The starting design is a 93-residue minibinder that lays its fourth strand alongside a strand of its target, a BolA family transcriptional regulator from unclassified Pelagibacteraceae. All structures and binding outcomes here are computer predictions, not measurements.

Target: MDINQLSKKIENKLLNDTSIKNVKIIDNTYKHLKHNSHQKGKYHIKLEIKSEILKKTNRIQSNKVIYKILSEELKTDIHSLQISFI

Starting design: GKKSAKFRFKVEDFKIKVELELEGSFLAVRIWVKDGKNGLKAFEEELFNVEFFDEDDLDLIEELFEDLFEEDFGGDASDALKKARKAVEEILQ

Computed backbone of the complex, before any changes:
């Protein structure tokens, strides 16, 4: 799955949750291209998620909500995931 | 513990806590920064799939510490990075 297809899938899955108002997906993969061993289809992703409910919740618990929603992508396409709630 | 590491240090008025925790196939790296005047100033967490863990993931952990130190208090991240690398090696062996 390329980054554009992955980003659309992530956005659709997250916005399906009514508590999430907006999602910005940032591809951090380019920060680490100096190691030519980078594998295609493995992305380093940062999410900026607008959610009043999740922002007020304990940060570890809010992150786990996101990890559960994206559990399939974390197994196959997302190598690392960083999350910020705005 | 055998699946986690935790360490703390101070830079000027900031107290920093770092936790690395292996949960199933994922390594969570957590950083708390507390300012004595304002309490919790920052929290960062990044989750890594350990099945694919390589030098790129170590670089991401280093970037997380360097960005935090440069943005928040301009300190030297080298000691924190050394401890974090050692902890990763011990957890993932």
């Amino acid at each position: 799955m390329d980054i554009n297809q992955l980003s659309k899938k992530i956005e659709n899955k997250l916005l399906n949750d009514t508590s999430i108002k907006n999602v910005k997906i940032i591809d951090n993969t380019y920060k680490h291209l100096k190691h030519n061993s980078h594998q295609k289809g493995k992305y380093h992703i940062k999410l900026e998620i607008k959610s009043e409910i999740l922002k007020k919740t304990n940060r570890i618990q809010s992150n786990k909500v996101i990890y559960k929603i994206l559990s399939e992508e974390l197994k196959t396409d997302i190598h690392s995931l960083q999350i910020s709630f705005i | 513990g055998k699946k986690s590491a935790k360490f703390r240090f101070k830079v000027e008025d900031f107290k920093i806590k770092v936790e690395l925790e292996l949960e199933g196939s994922f390594l969570a790296v957590r950083i708390w920064v507390k300012d004595g005047k304002n309490g919790l100033k920052a929290f960062e967490e990044e989750l890594f799939n350990v099945e694919f863990f390589d030098e790129d993931d170590l670089d991401l952990i280093e970037e997380l510490f360097e960005d935090l130190f440069e943005e928040d208090f301009g300190g030297d991240a080298s000691d924190a990075l050394k401890k974090a690398r050692k902890a990763v090696e011990e957890i993932l062996q």

The paired strands share backbone hydrogen bonds at target H79 and L81. On one side, the binder's sheet meets target helix residues R59, I60, N63, Y67 and L74. On the other, its first helix faces target H32, H35 and H44. Each design mutates the reference, the best binder so far.

## Two glutamines

Binder R30 rests against target I60, and loop residue F52 against target K42 and H79. Is R30->Q/F52->Q predicted to bind more strongly? No, more weakly, and it cannot be placed reliably. Lost packing at either site could be responsible.

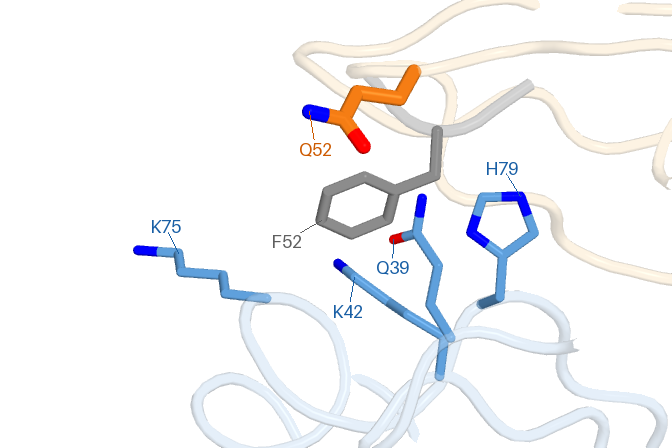
F52->Q near target K42 and H79, with the old side chain gray, the new one orange and target residues blue. Dashes in these pictures mark polar contacts in a single prediction; the text counts only contacts that most of the models share.

## Positions 43 and 45

In the fourth strand, F43 packs against target R59, while E45 hydrogen-bonds to target N63 and Y67. Does F43->Y/E45->Q undermine the modelled binding? Yes. Both mutations look conservative, yet no dependable pose emerges to explain the loss.

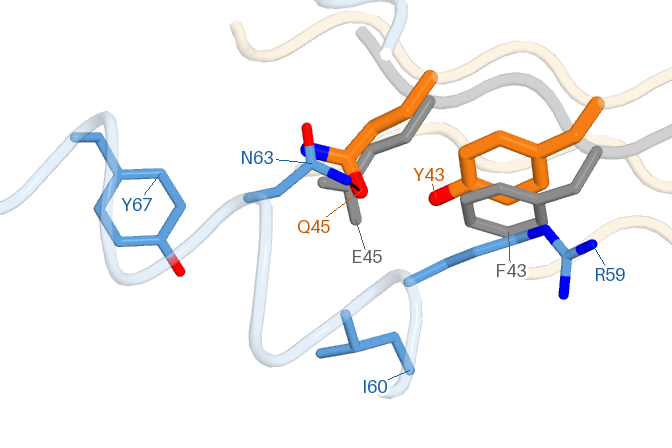
F43->Y/E45->Q beside target R59, I60, N63 and Y67.

## Strand and helix together

N49 hydrogen-bonds to the backbone of target L74 and H79, and D56 touches target H35. Can N49->E/D56->L out-bind the reference? No, it is predicted to fall short, with an uncertain pose. The two effects cannot be separated.

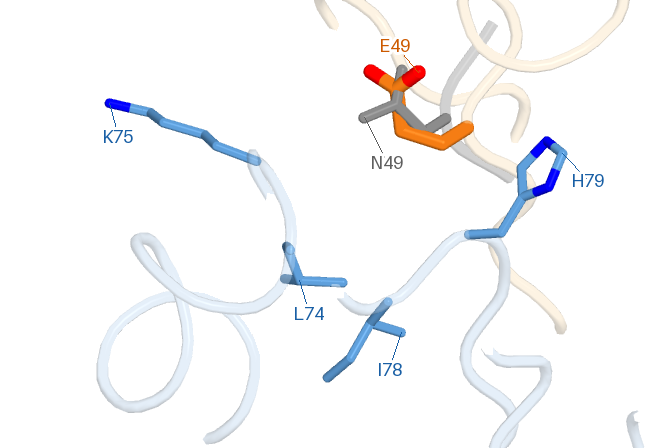
N49->E overlaid on the reference pose, near target L74 and H79.

## Two helix aspartates

D57 hydrogen-bonds to target H79, while D67 only grazes target K31. Is D57->G/D67->E a stronger binder? No, it is computed to be far weaker, with no trustworthy pose. Glycine removes a bonding side chain and can loosen a helix, though D67->E may contribute.

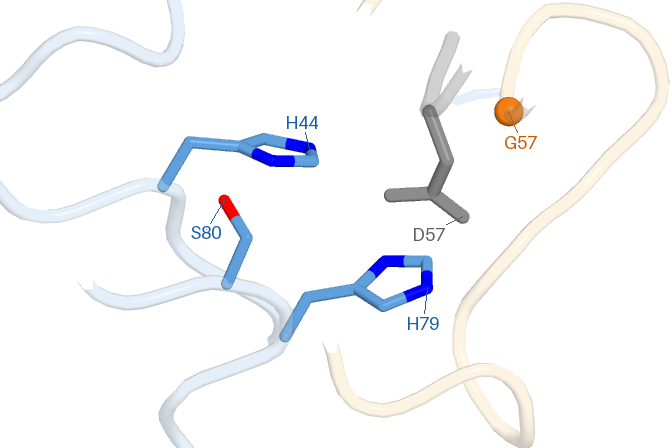
D57->G superimposed on the reference pose, near target H44, H79 and S80.

## A longer acid at 56

D56 sits against target H35. Does D56->E erode predicted binding? No, it keeps pace. The glutamate hydrogen-bonds to target H44 instead, apparently an even trade.

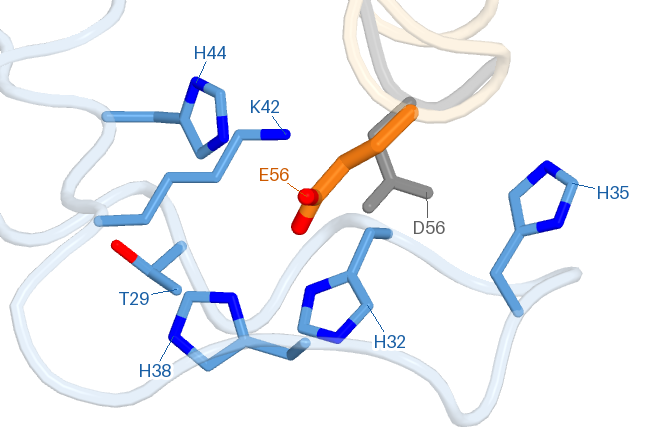
D56->E among target H32, H35 and H44.

## Glycine alone

D57 both packs against and bonds to target H79. Can D57->G by itself beat the reference? No, modelled binding drops and the pose is again unreliable. This mutation is harmful alone, plausibly because it abandons that histidine.

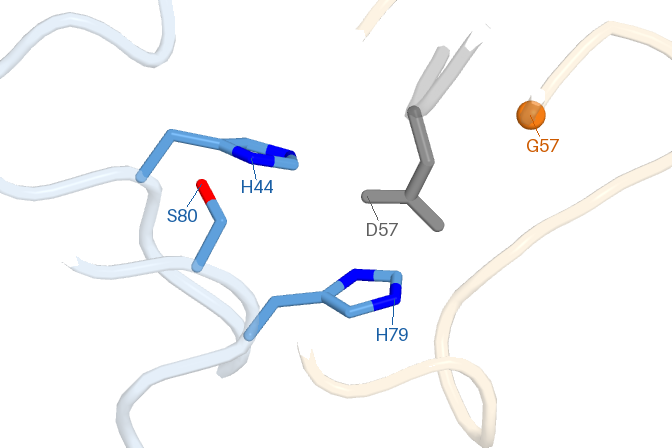
D57->G laid over the reference pose, beside target H79 and S80.

## Isoleucine at 46

Strand residue E46 lies across target S80 and Q82, hydrogen-bonding to the serine. Is E46->I predicted to bind more tightly? Yes, far more, and it becomes the reference.

Isoleucine gives up the hydrogen bond but packs against both residues. Binder F43 also reaches target I60, and E63 bonds to target H32. A beta-branched side chain favors strand geometry and avoids burying a charge, which probably matters more than the partners' polarity.

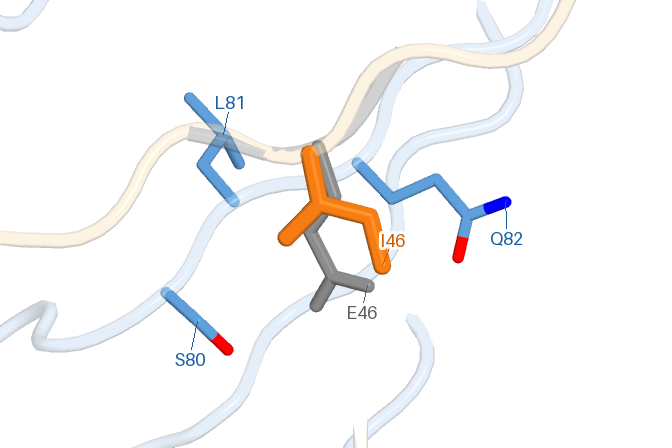
E46->I against target S80, L81 and Q82.

## Positions 45 and 48

E45 bonds to target N63 and Y67, and F48 leans on target S80. Does E45->S/F48->I spoil that progress? No, it builds on it with a large predicted gain, and is carried forward as the reference.

S45 keeps a bond to target N63 and adds a backbone hydrogen bond with target I83, while I48 only brushes the target. Binder R30 now bonds to N63 too, although a few contacts elsewhere disappear. Smaller side chains may let the strands pair further along, but neither mutation can take sole credit.

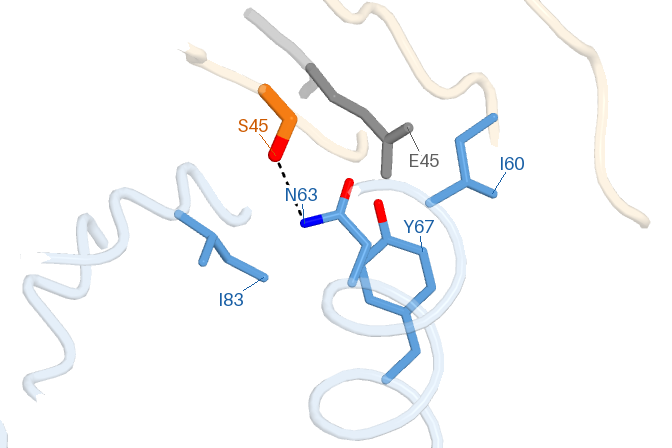
E45->S near target N63, Y67 and I83.

## Asparagine at 39

G39, in the fourth strand, has no lasting target contact. Can G39->N outdo the reference? No, the prediction is a tie. Asparagine also stays clear of the target, which likely explains the indifference.

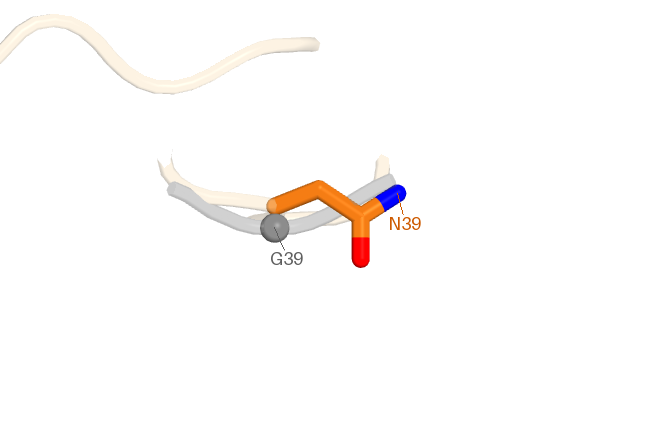
G39->N, with no target residue close enough to draw.

## Positions 23 and 46

E23, in the second strand, skims target K64, and I46 covers target S80 and Q82. Is E23->I/I46->E a stronger binder? No, it is predicted to be weaker. I23 makes no steady contact, and E46 packs against Q82 only. This fits the earlier preference for isoleucine at 46, although position 23 may share the blame.

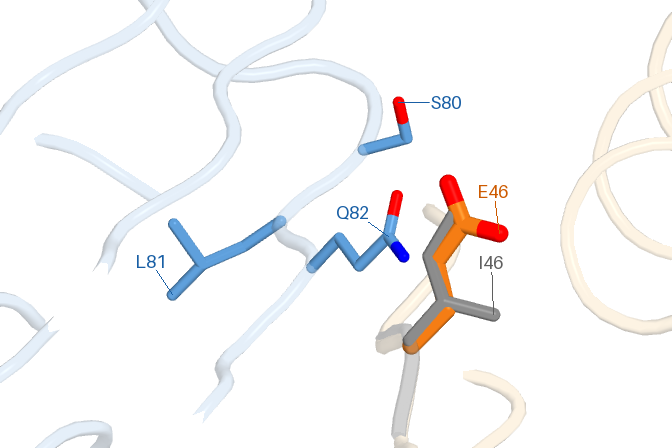
I46->E beside target S80, L81 and Q82.

## Revisiting 56

In the current reference, D56 still touches target H35. Does D56->E cost any computed binding now? No, it holds level. Glutamate keeps the H35 contact this time, suggesting either acid serves.

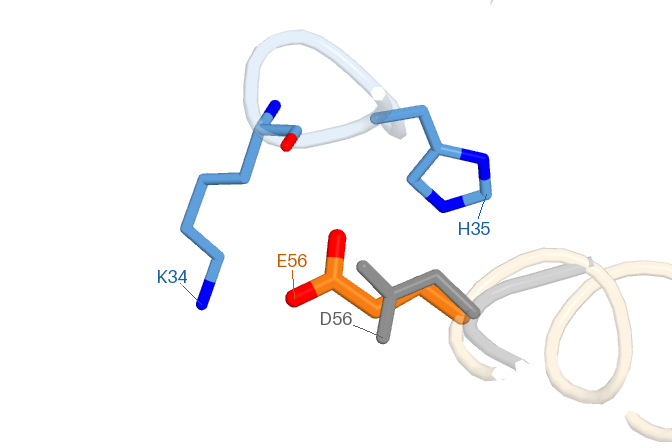
D56->E next to target K34 and H35.

## A leucine isomer

Helix residue L64 packs against target Q82. Can L64->I bind better than the reference? No, it is expected to fall short. Isoleucine hardly reaches Q82, and binder L60 loses target S80. Branching nearer the backbone probably fits this spot, and the helix, less well.

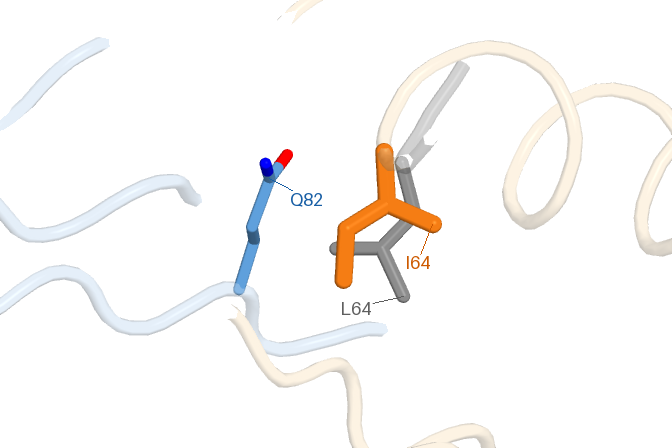
L64->I beside target Q82.

## A loop serine

Loop residue S25 has no steady partner on the target. Does S25->I strengthen predicted binding? No, it stays about the same. Isoleucine finds no partner either, and a few contacts lost elsewhere have no evident cost.

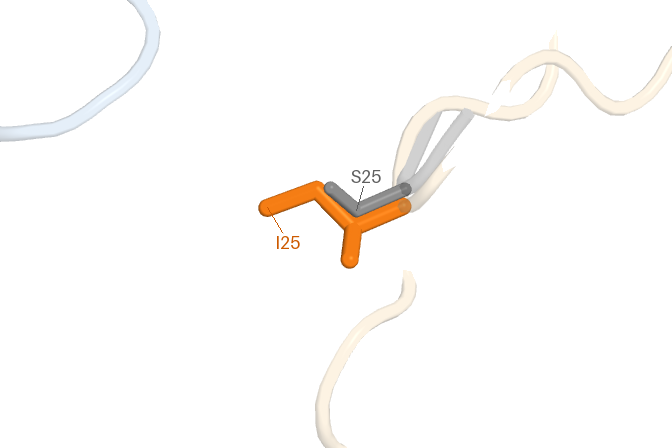
S25->I, with no target residue within drawing range.

## Positions 5 and 30

A5, in the first strand, stays off the target, while R30 packs against target I60 and bonds to N63 and Y67. Does A5->K/R30->F weaken the modelled interaction? No, it keeps up. K5 makes no steady contact, and F30 packs against I60 and N63. Ring packing and a new salt bridge from binder E21 to target K64 may offset the lost bonds.

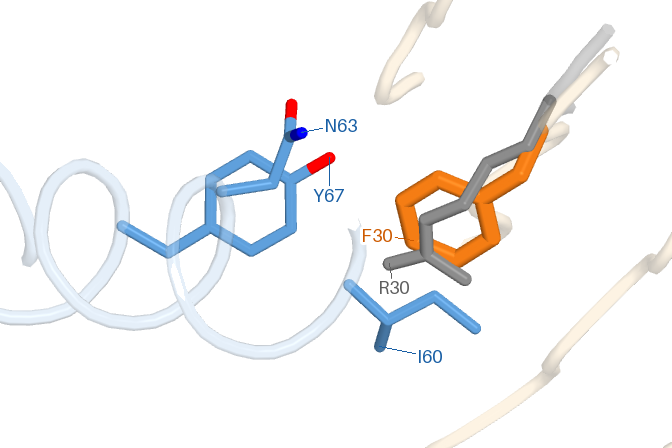
R30->F facing target I60, N63 and Y67.

## A longer acid at 57

D57 holds target H79 through packing and a hydrogen bond. Can D57->E surpass the reference? No, it trails in the prediction. Glutamate scarcely touches H79, and binder N49 stops packing there. With the glycine result, this suggests aspartate's particular reach matters, since charge alone does not suffice.

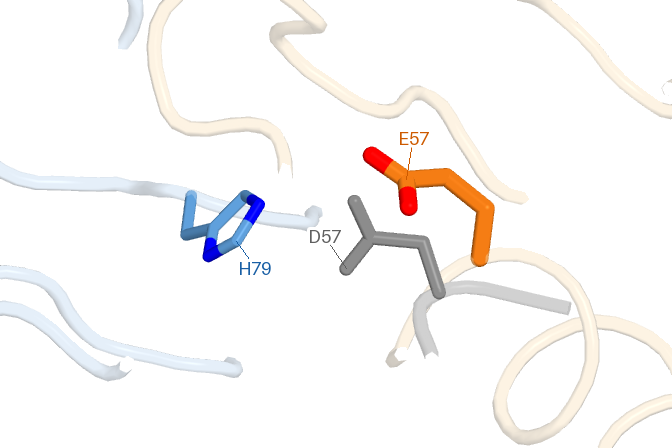
D57->E near target H79.

## Positions 30 and 47

R30 contacts target I60, N63 and Y67, and L47 nestles against target Y67 and L74. Is R30->F/L47->A a tighter binder? No, its computed binding is weaker. F30 packs against all three of arginine's partners. A47 retains Y67 and its backbone bond with target L81, but loses L74. Since F30 was tolerated earlier, the missing leucine bulk is the likelier cause.

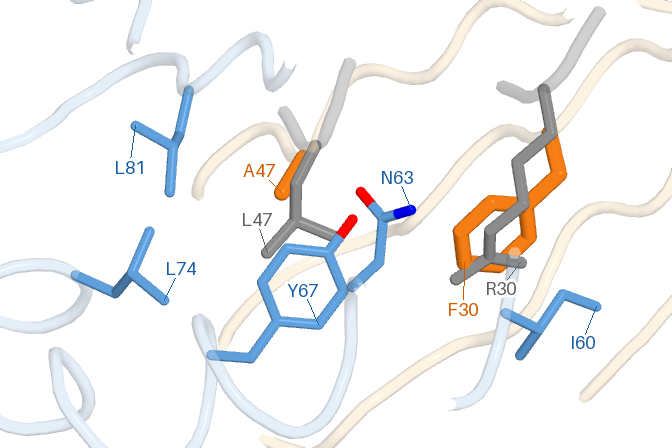
R30->F/L47->A with target I60, N63, Y67, L74 and L81.

## Proline and tryptophan

I46 spans target S80 and Q82, and D56 meets target H35. Does I46->P/D56->W undermine the reference? Yes, predicted binding falls sharply and the pose changes. P46 packs against Q82 only, and W56 has no steady contact. Proline lacks a backbone NH and distorts strands, making it a natural suspect, though tryptophan is untested alone.

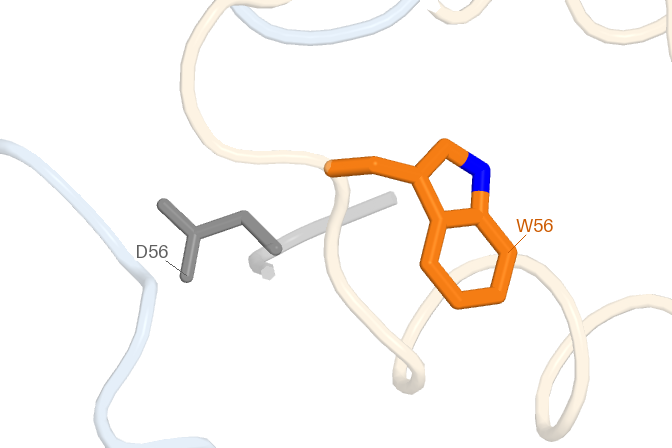
D56->W with the reference binder laid onto the new pose and no target residue close enough to draw.

## Leucine at 63

Helix residue E63 hydrogen-bonds to target H32. Can E63->L out-bind the reference? No, it is modelled as weaker. Leucine packs against target K31 and H32, but the hydrogen bond is gone and binder L60 loses target H32 and S80. This histidine seems to prefer a polar partner here.

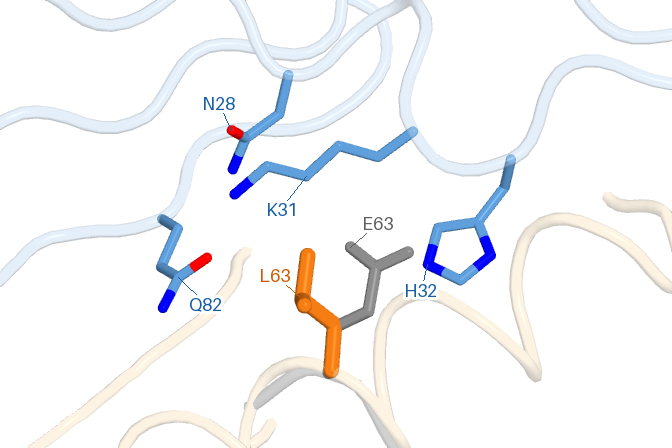
E63->L near target K31, H32 and Q82.

## What this target wants

The best design is E45->S/E46->I/F48->I, predicted to bind far better than the start, with a confidently modelled interface.

Final design: GKKSAKFRFKVEDFKIKVELELEGSFLAVRIWVKDGKNGLKAFESILINVEFFDEDDLDLIEELFEDLFEEDFGGDASDALKKARKAVEEILQ

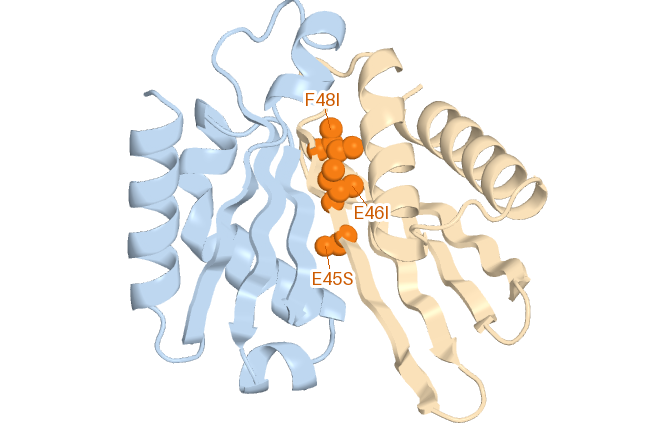
The final complex, with the target pale blue, the binder pale orange and the mutated side chains as orange spheres.

The predictions favor a binder strand paired with the target's backbone at H79, L81 and I83. Along it, they favor isoleucine at 46 over target S80 and Q82, and a bulky hydrophobic residue like L47 against target Y67 and L74. Small, polar S45 and I48 are favored as a pair.

On the binder's helix, they favor short, acidic D57 for target H79, hydrogen-bonding E63 for target H32, and L64 for target Q82. There appears to be latitude at 56 (either acid), at 30 (arginine or phenylalanine), and at the noncontacting positions 5, 25 and 39.

The changes to avoid, on these predictions, are charge or proline at 46, shrinking 47, shortening or lengthening 57, leucine at 63 and beta-branching at 64.